Student: The site on this glutathione peroxidase from Nitrobacteraceae mixes greasy side chains with acids, amides and backbone groups. How can a nanobody cover the former without stranding the latter away from water?

The target is: MTETIENPPLPDRLSVDPRSPYYNEAVLQRDVGIRFKGAEKSNVEEYCVSEGWVRVPAGAAKDRHGNPLLIKLSGEVEPYYRD

The starting nanobody is: EVQLLESGGGLVQAGDSLRLSCAASGRDFSANPMGWFRQAPGKEREFVAAITRSGGKTYYADSVKGRFTISRDNAKNTVYLQMNSLKPEDTAIYYCAANNGINPSLEEDEEDYHYWGQGTQVTVSS

Backbone model:
Amino acid sequence: MTETIENPPLPDRLSVDPRSPYYNEAVLQRDVGIRFKGAEKSNVEEYCVSEGWVRVPAGAAKDRHGNPLLIKLSGEVEPYYRD
Amino acid sequence: EVQLLESGGGLVQAGDSLRLSCAASGRDFSANPMGWFRQAPGKEREFVAAITRSGGKTYYADSVKGRFTISRDNAKNTVYLQMNSLKPEDTAIYYCAANNGINPSLEEDEEDYHYWGQGTQVTVSS
């Protein structure tokens, strides 16, 4: 029985916002996928596995800094590496 | 200030090649998927190509597939578009754009791209 660890562990919570304490450049440079409620979910900007949510853009709306306004969707989250 | 700046546009003849560059400054975009869009006179802006943050996967509009190649050099914070076998219908302003998201959609929707350059003109004469 062989166990291979080639990627950093996927964190419980991950954000693309560089101002967030959950930003992680090393993980974000990998090809990460997100399953939400058992189905592939794209354009996720933050997730938390233990709390069971994702944050996604609320359509085309932007804040005053040009970043998308986000909404939180509750449900089971399964991040994974696609490579 | 965050900027994407395109360069390398110009006037060429049909059949020629041209390489566009998109230099990013003000932040490191190595964690962002990047793309190229173009807008011809009188038309809507359209998707051209996209590349994953790792550079391992690329996506192309059908009209350019096989002729254009997107690539990136994350050490230089720069994305490239190599355009071969250019045609008059490739005439457009070409825009560099950066997507955002842990797992972004990479192909088509300009509304998913949050950072945009000012564009560079490519004109292909017959």

Tutor: We can judge each swap against the best design so far, numbering sequentially along each chain rather than by an antibody scheme. All structures and binding outcomes here are predictions from modeled complexes, not measurements.

Student: What does I102N do in CDR3?

Tutor: It ranks far lower. Isoleucine nestles among target residues including L14, V16, L28, V32 and V44, and pairs its backbone with V44. Asparagine yields no reliable pose, probably because an amide suits that greasy pocket poorly.

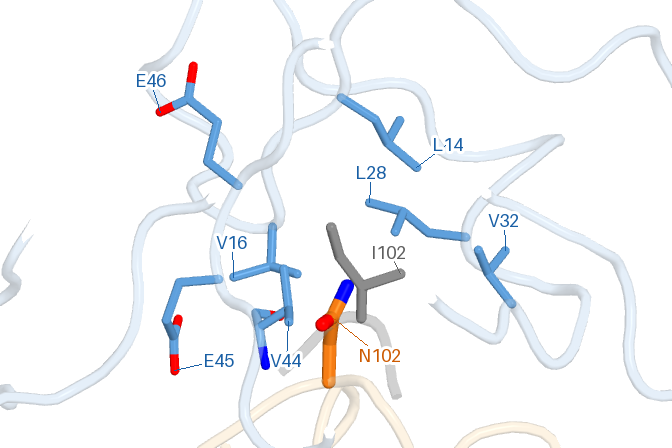
I102N beside target L14, V16, L28, V32 and V44, with the old side chain gray, the new orange and the target blue. Throughout, dashed lines are the polar contacts of just the one model drawn; some don't hold up in repeat predictions, and the text doesn't count them.

Student: And H114D, also in CDR3?

Tutor: The predicted effect is negative. Histidine rests against target P68, a surface a small acid probably covers badly, though the variant's pose is too uncertain to tell.

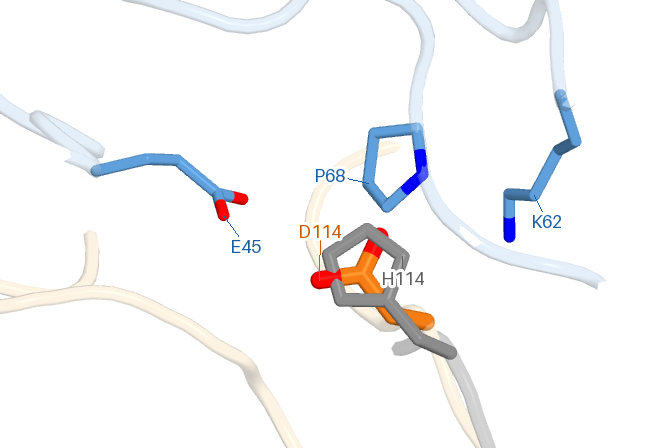
H114D with target E45, K62 and P68.

Student: What about R53L in CDR2?

Tutor: The ranking hardly moves, so arginine stays. Leucine still touches target L28 and Q29 but cannot hydrogen-bond to the L28 backbone, suggesting that bond is dispensable.

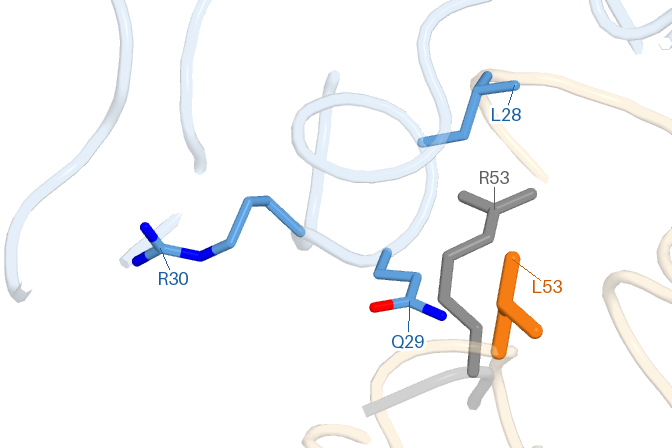
R53L with target L28, Q29 and R30.

Student: Next come A31T in CDR1, R53K and P104D in CDR3.

Tutor: The trio ranks higher and is kept. Threonine meets target L28 more fully, and lysine hydrogen-bonds to the backbones of target L28 and R30. Binder D104 gains a backbone hydrogen bond to target D31, despite their like charges. No single swap can claim the credit.

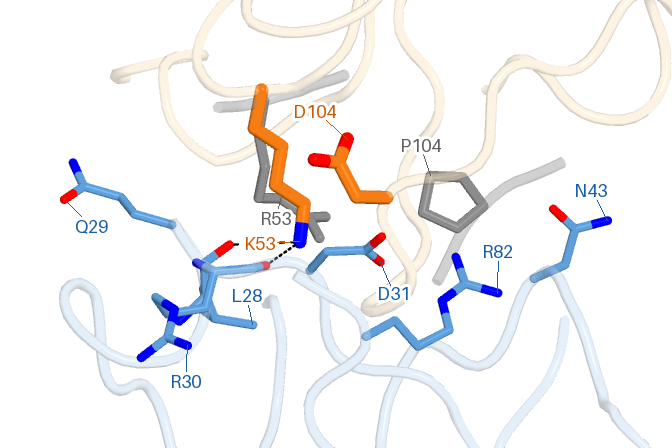
R53K and P104D with target L28, R30, D31 and N43.

Student: How does E107S fare in CDR3?

Tutor: It is computed to be neutral and is dropped. Glutamate only grazes target S42 and serine makes no lasting contact, so little seems at stake.

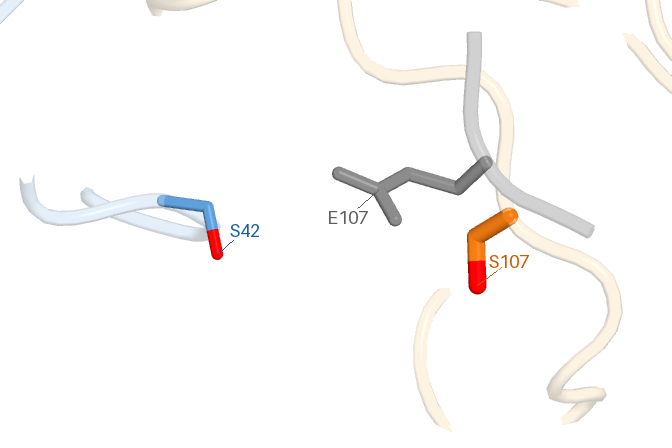
E107S with target S42.

Student: And T52S in CDR2?

Tutor: It outperforms in silico and is carried forward. Neither residue holds a contact with the target, so the interface doesn't explain the gain.

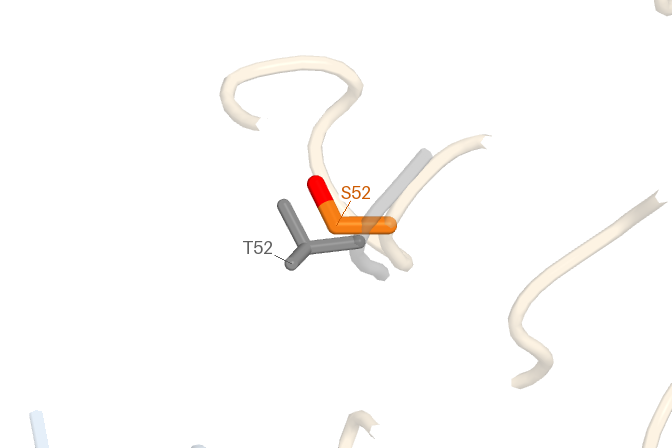
T52S, with no target residue close enough to draw.

Student: What happens with G101K in CDR3?

Tutor: This swap is predicted to stabilize the complex and stays. Like glycine, lysine only skims target V16, N43 and V44, now adding S42. Binder T31 gains contact with target E25, while binder D112 loses target N43. The benefit may be indirect.

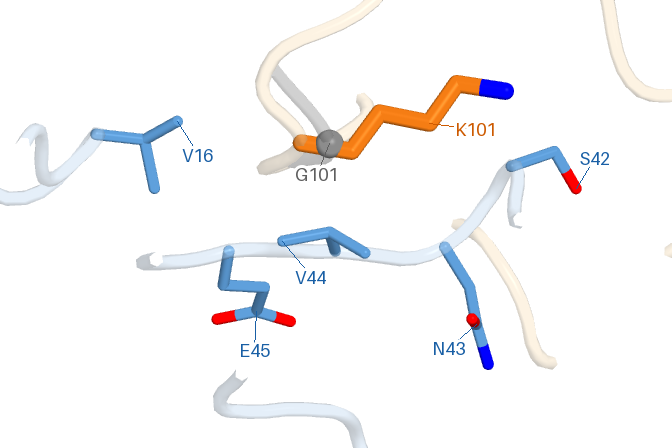
G101K with target V16, S42, N43 and V44.

Student: Suppose we combine D28E and T31P in CDR1 with E111I in CDR3.

Tutor: Together they are computed to be unfavorable. Glutamate escapes the like charge of target E25, but proline gives up threonine's contacts with target E25, L28 and Q29, a plausible cost. Binder position 111 makes no steady contact either way.

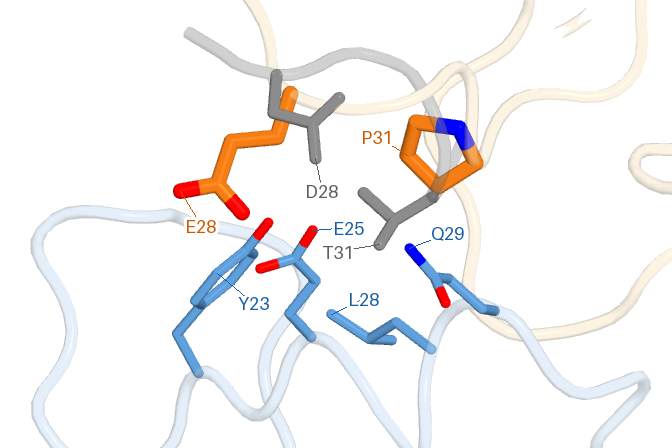
T31P and D28E with target Y23, E25, L28 and Q29.

Student: What about D28P and S30N in CDR1, plus S105V in CDR3?

Tutor: They rank about level and are left behind. Proline removes the repulsion with target E25, while the swaps at 30 and 105 forfeit hydrogen bonds to target Q29 and R82. These effects may cancel.

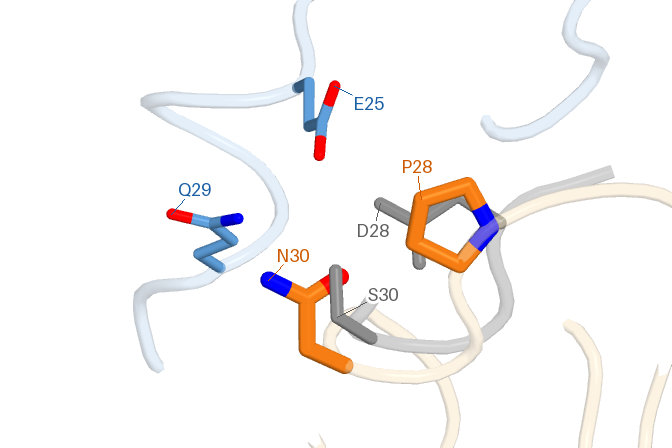
S30N and D28P with target E25 and Q29.

Student: How do N103D and D112F do in CDR3?

Tutor: The predicted effect is positive, and both join the best design so far. Aspartate hydrogen-bonds to the target backbone at N43, where asparagine used S42. Phenylalanine lies against target N43, which D112 no longer reached, and binder K101 and E107 now hydrogen-bond to it too. Surrounding that amide may be what helps.

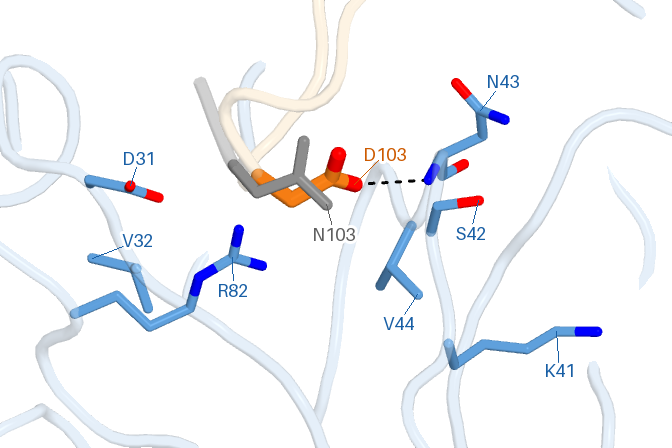
N103D with target S42, N43 and R82.

Student: Then G56K in CDR2, with N100K and L106G in CDR3?

Tutor: This set underperforms badly in silico. Lysine at 100 still touches target V16 but loses asparagine's hydrogen bond to its backbone. Binder positions 56 and 106 have no steady target contact, though removing one glycine and adding another could disturb the loops.

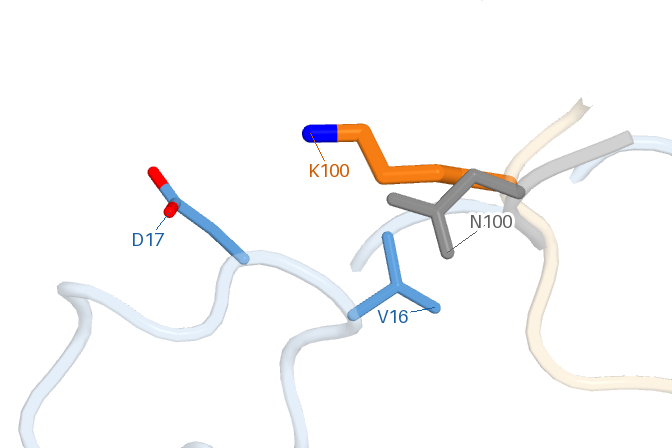
N100K with target V16 and D17.

Student: And N100R, D104P and F112E?

Tutor: That combination ranks lower. Arginine also loses the bond to target V16. Proline removes the like charge beside target D31, and glutamate trades the ring's contact with target N43 for a hydrogen bond, while binder E107 loses its own. The culprit is unclear.

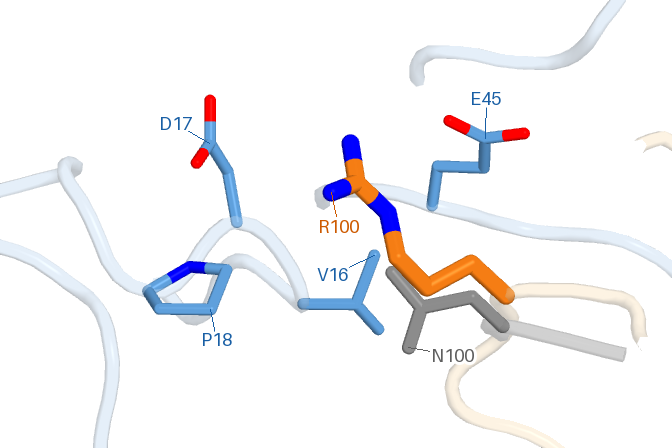
N100R with target V16, D17, P18 and E45.

Student: What of P33V in CDR1, with N100K and S105L?

Tutor: The three are computed to be favorable and are adopted. Leucine reaches target R82, whose long side chain offers some greasy surface. Lysine again touches target V16, and position 33 stays off the target. Binder D28 now sits against target P18 and Y23, clear of E25. So N100K can be tolerated, which casts suspicion on its earlier partners, G56K and L106G.

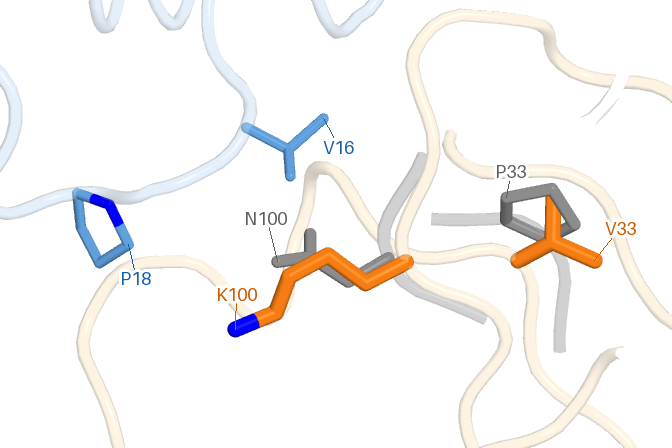
N100K and P33V with target V16 and P18.

Student: How does K100Y compare?

Tutor: It is predicted to destabilize the complex greatly. Tyrosine only brushes target V16 and E45, and binder D28 ends up near target E25 again. Perhaps the rigid ring fits poorly and displaces CDR1.

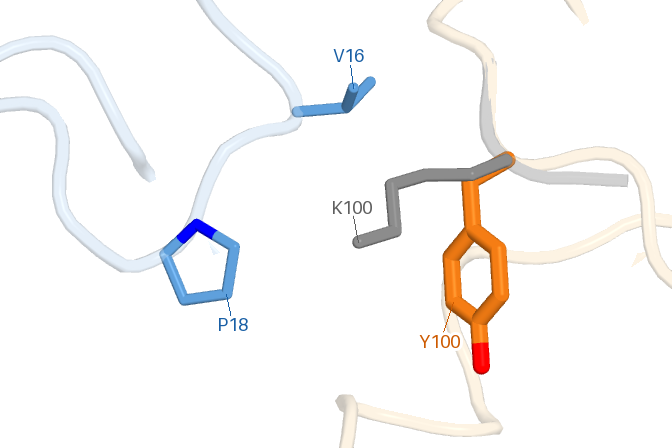
K100Y with target V16 and P18.

Student: And E107T with F112E?

Tutor: The ranking is essentially unchanged, so neither is kept. Glutamate at 112 touches target N43 and adds a hydrogen bond, but binder positions 99, 101 and 107 lose theirs to it. That amide seems to accept different sets of partners.

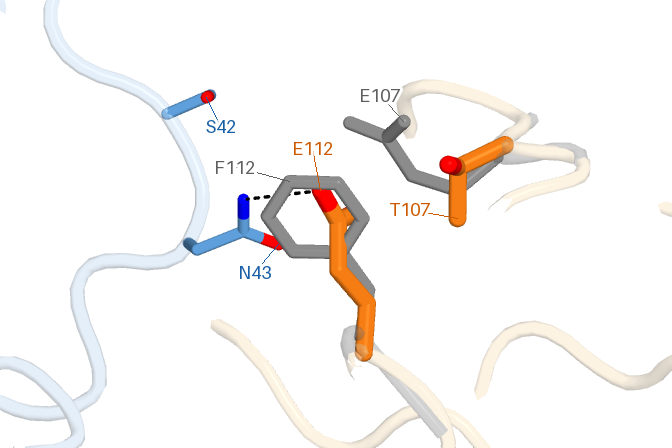
F112E and E107T with target S42 and N43.

Student: What about D28I, S30Y and D103Y?

Tutor: The predicted effect is strongly negative, and the pose shifts. Isoleucine loses target Y23, and tyrosine at 30 loses serine's hydrogen bonds to target E25 and Q29. Tyrosine at 103 bonds to target R82 instead of the N43 backbone, and binder K57 loses its salt bridge to target D31. The added bulk may pry these polar contacts apart.

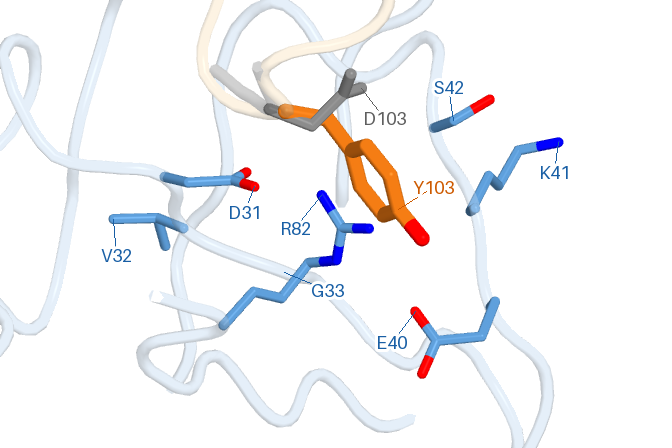
D103Y with target D31, G33, S42 and R82.

Student: What do T31S, K100E and K101S give?

Tutor: They rank much lower, with no trustworthy pose. The original residues touched target Y23, E25 and L28 from position 31, V16 from 100 and N43 from 101. Losing two positive charges and adding an acid near target E45 could hurt, but that is conjecture.

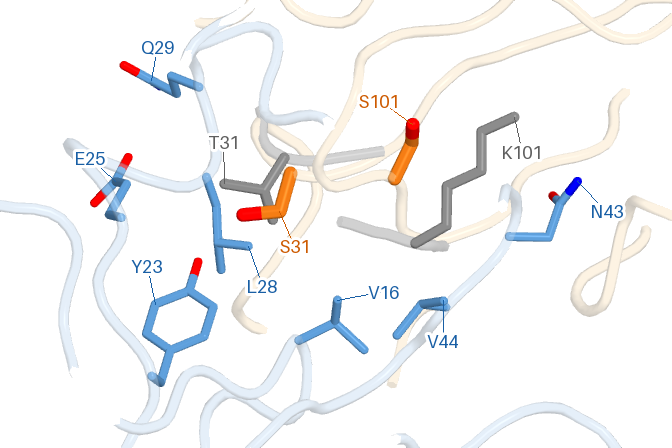
T31S and K101S, laid onto the earlier design's pose, with target Y23, E25, L28 and N43.

Student: And D28L?

Tutor: It underperforms by a wide margin in silico. Leucine keeps target P18 but loses Y23, while binder S30 and T31 lose hydrogen bonds to target E25 and Y23. Aspartate may help hold CDR1 in position.

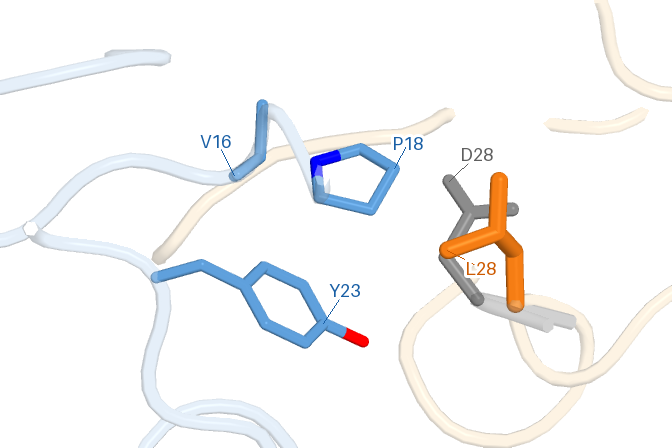
D28L with target V16, P18 and Y23.

Student: Which design comes out best overall?

Tutor: The one carrying A31T, P33V, T52S, R53K, N100K, G101K, N103D, P104D, S105L and D112F. It ranks far above the start, with a confidently predicted interface.

Its sequence is: EVQLLESGGGLVQAGDSLRLSCAASGRDFSTNVMGWFRQAPGKEREFVAAISKSGGKTYYADSVKGRFTISRDNAKNTVYLQMNSLKPEDTAIYYCAANKKIDDLLEEDEEFYHYWGQGTQVTVSS

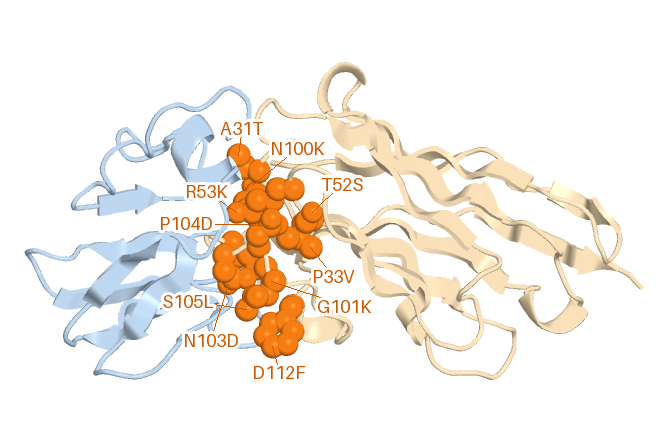
The whole final complex, with the target pale blue, the binder pale orange and side chains that differ from the start as orange spheres.

Student: So what does this target want from a binder?

Tutor: The predictions favor a hydrophobic anchor, binder I102, in the pocket around target L14, V32 and V44, with polar contacts at the rim. Binder K101, D103, E107 and F112 gather around target N43, though 107 and 112 tolerate some change. Binder H114 covers target P68, L105 meets target R82, and K57 pairs with target D31. In CDR1, the favored designs keep small polar residues, D28, S30 and T31, against target P18, Y23, E25 and Q29.

The clearest things to avoid are asparagine at binder position 102, aspartate at 114, tyrosine at 100 and leucine at 28, each unfavorable by itself in the models. Large rings at 30 and 103 are suspect too, though they appear only in combination.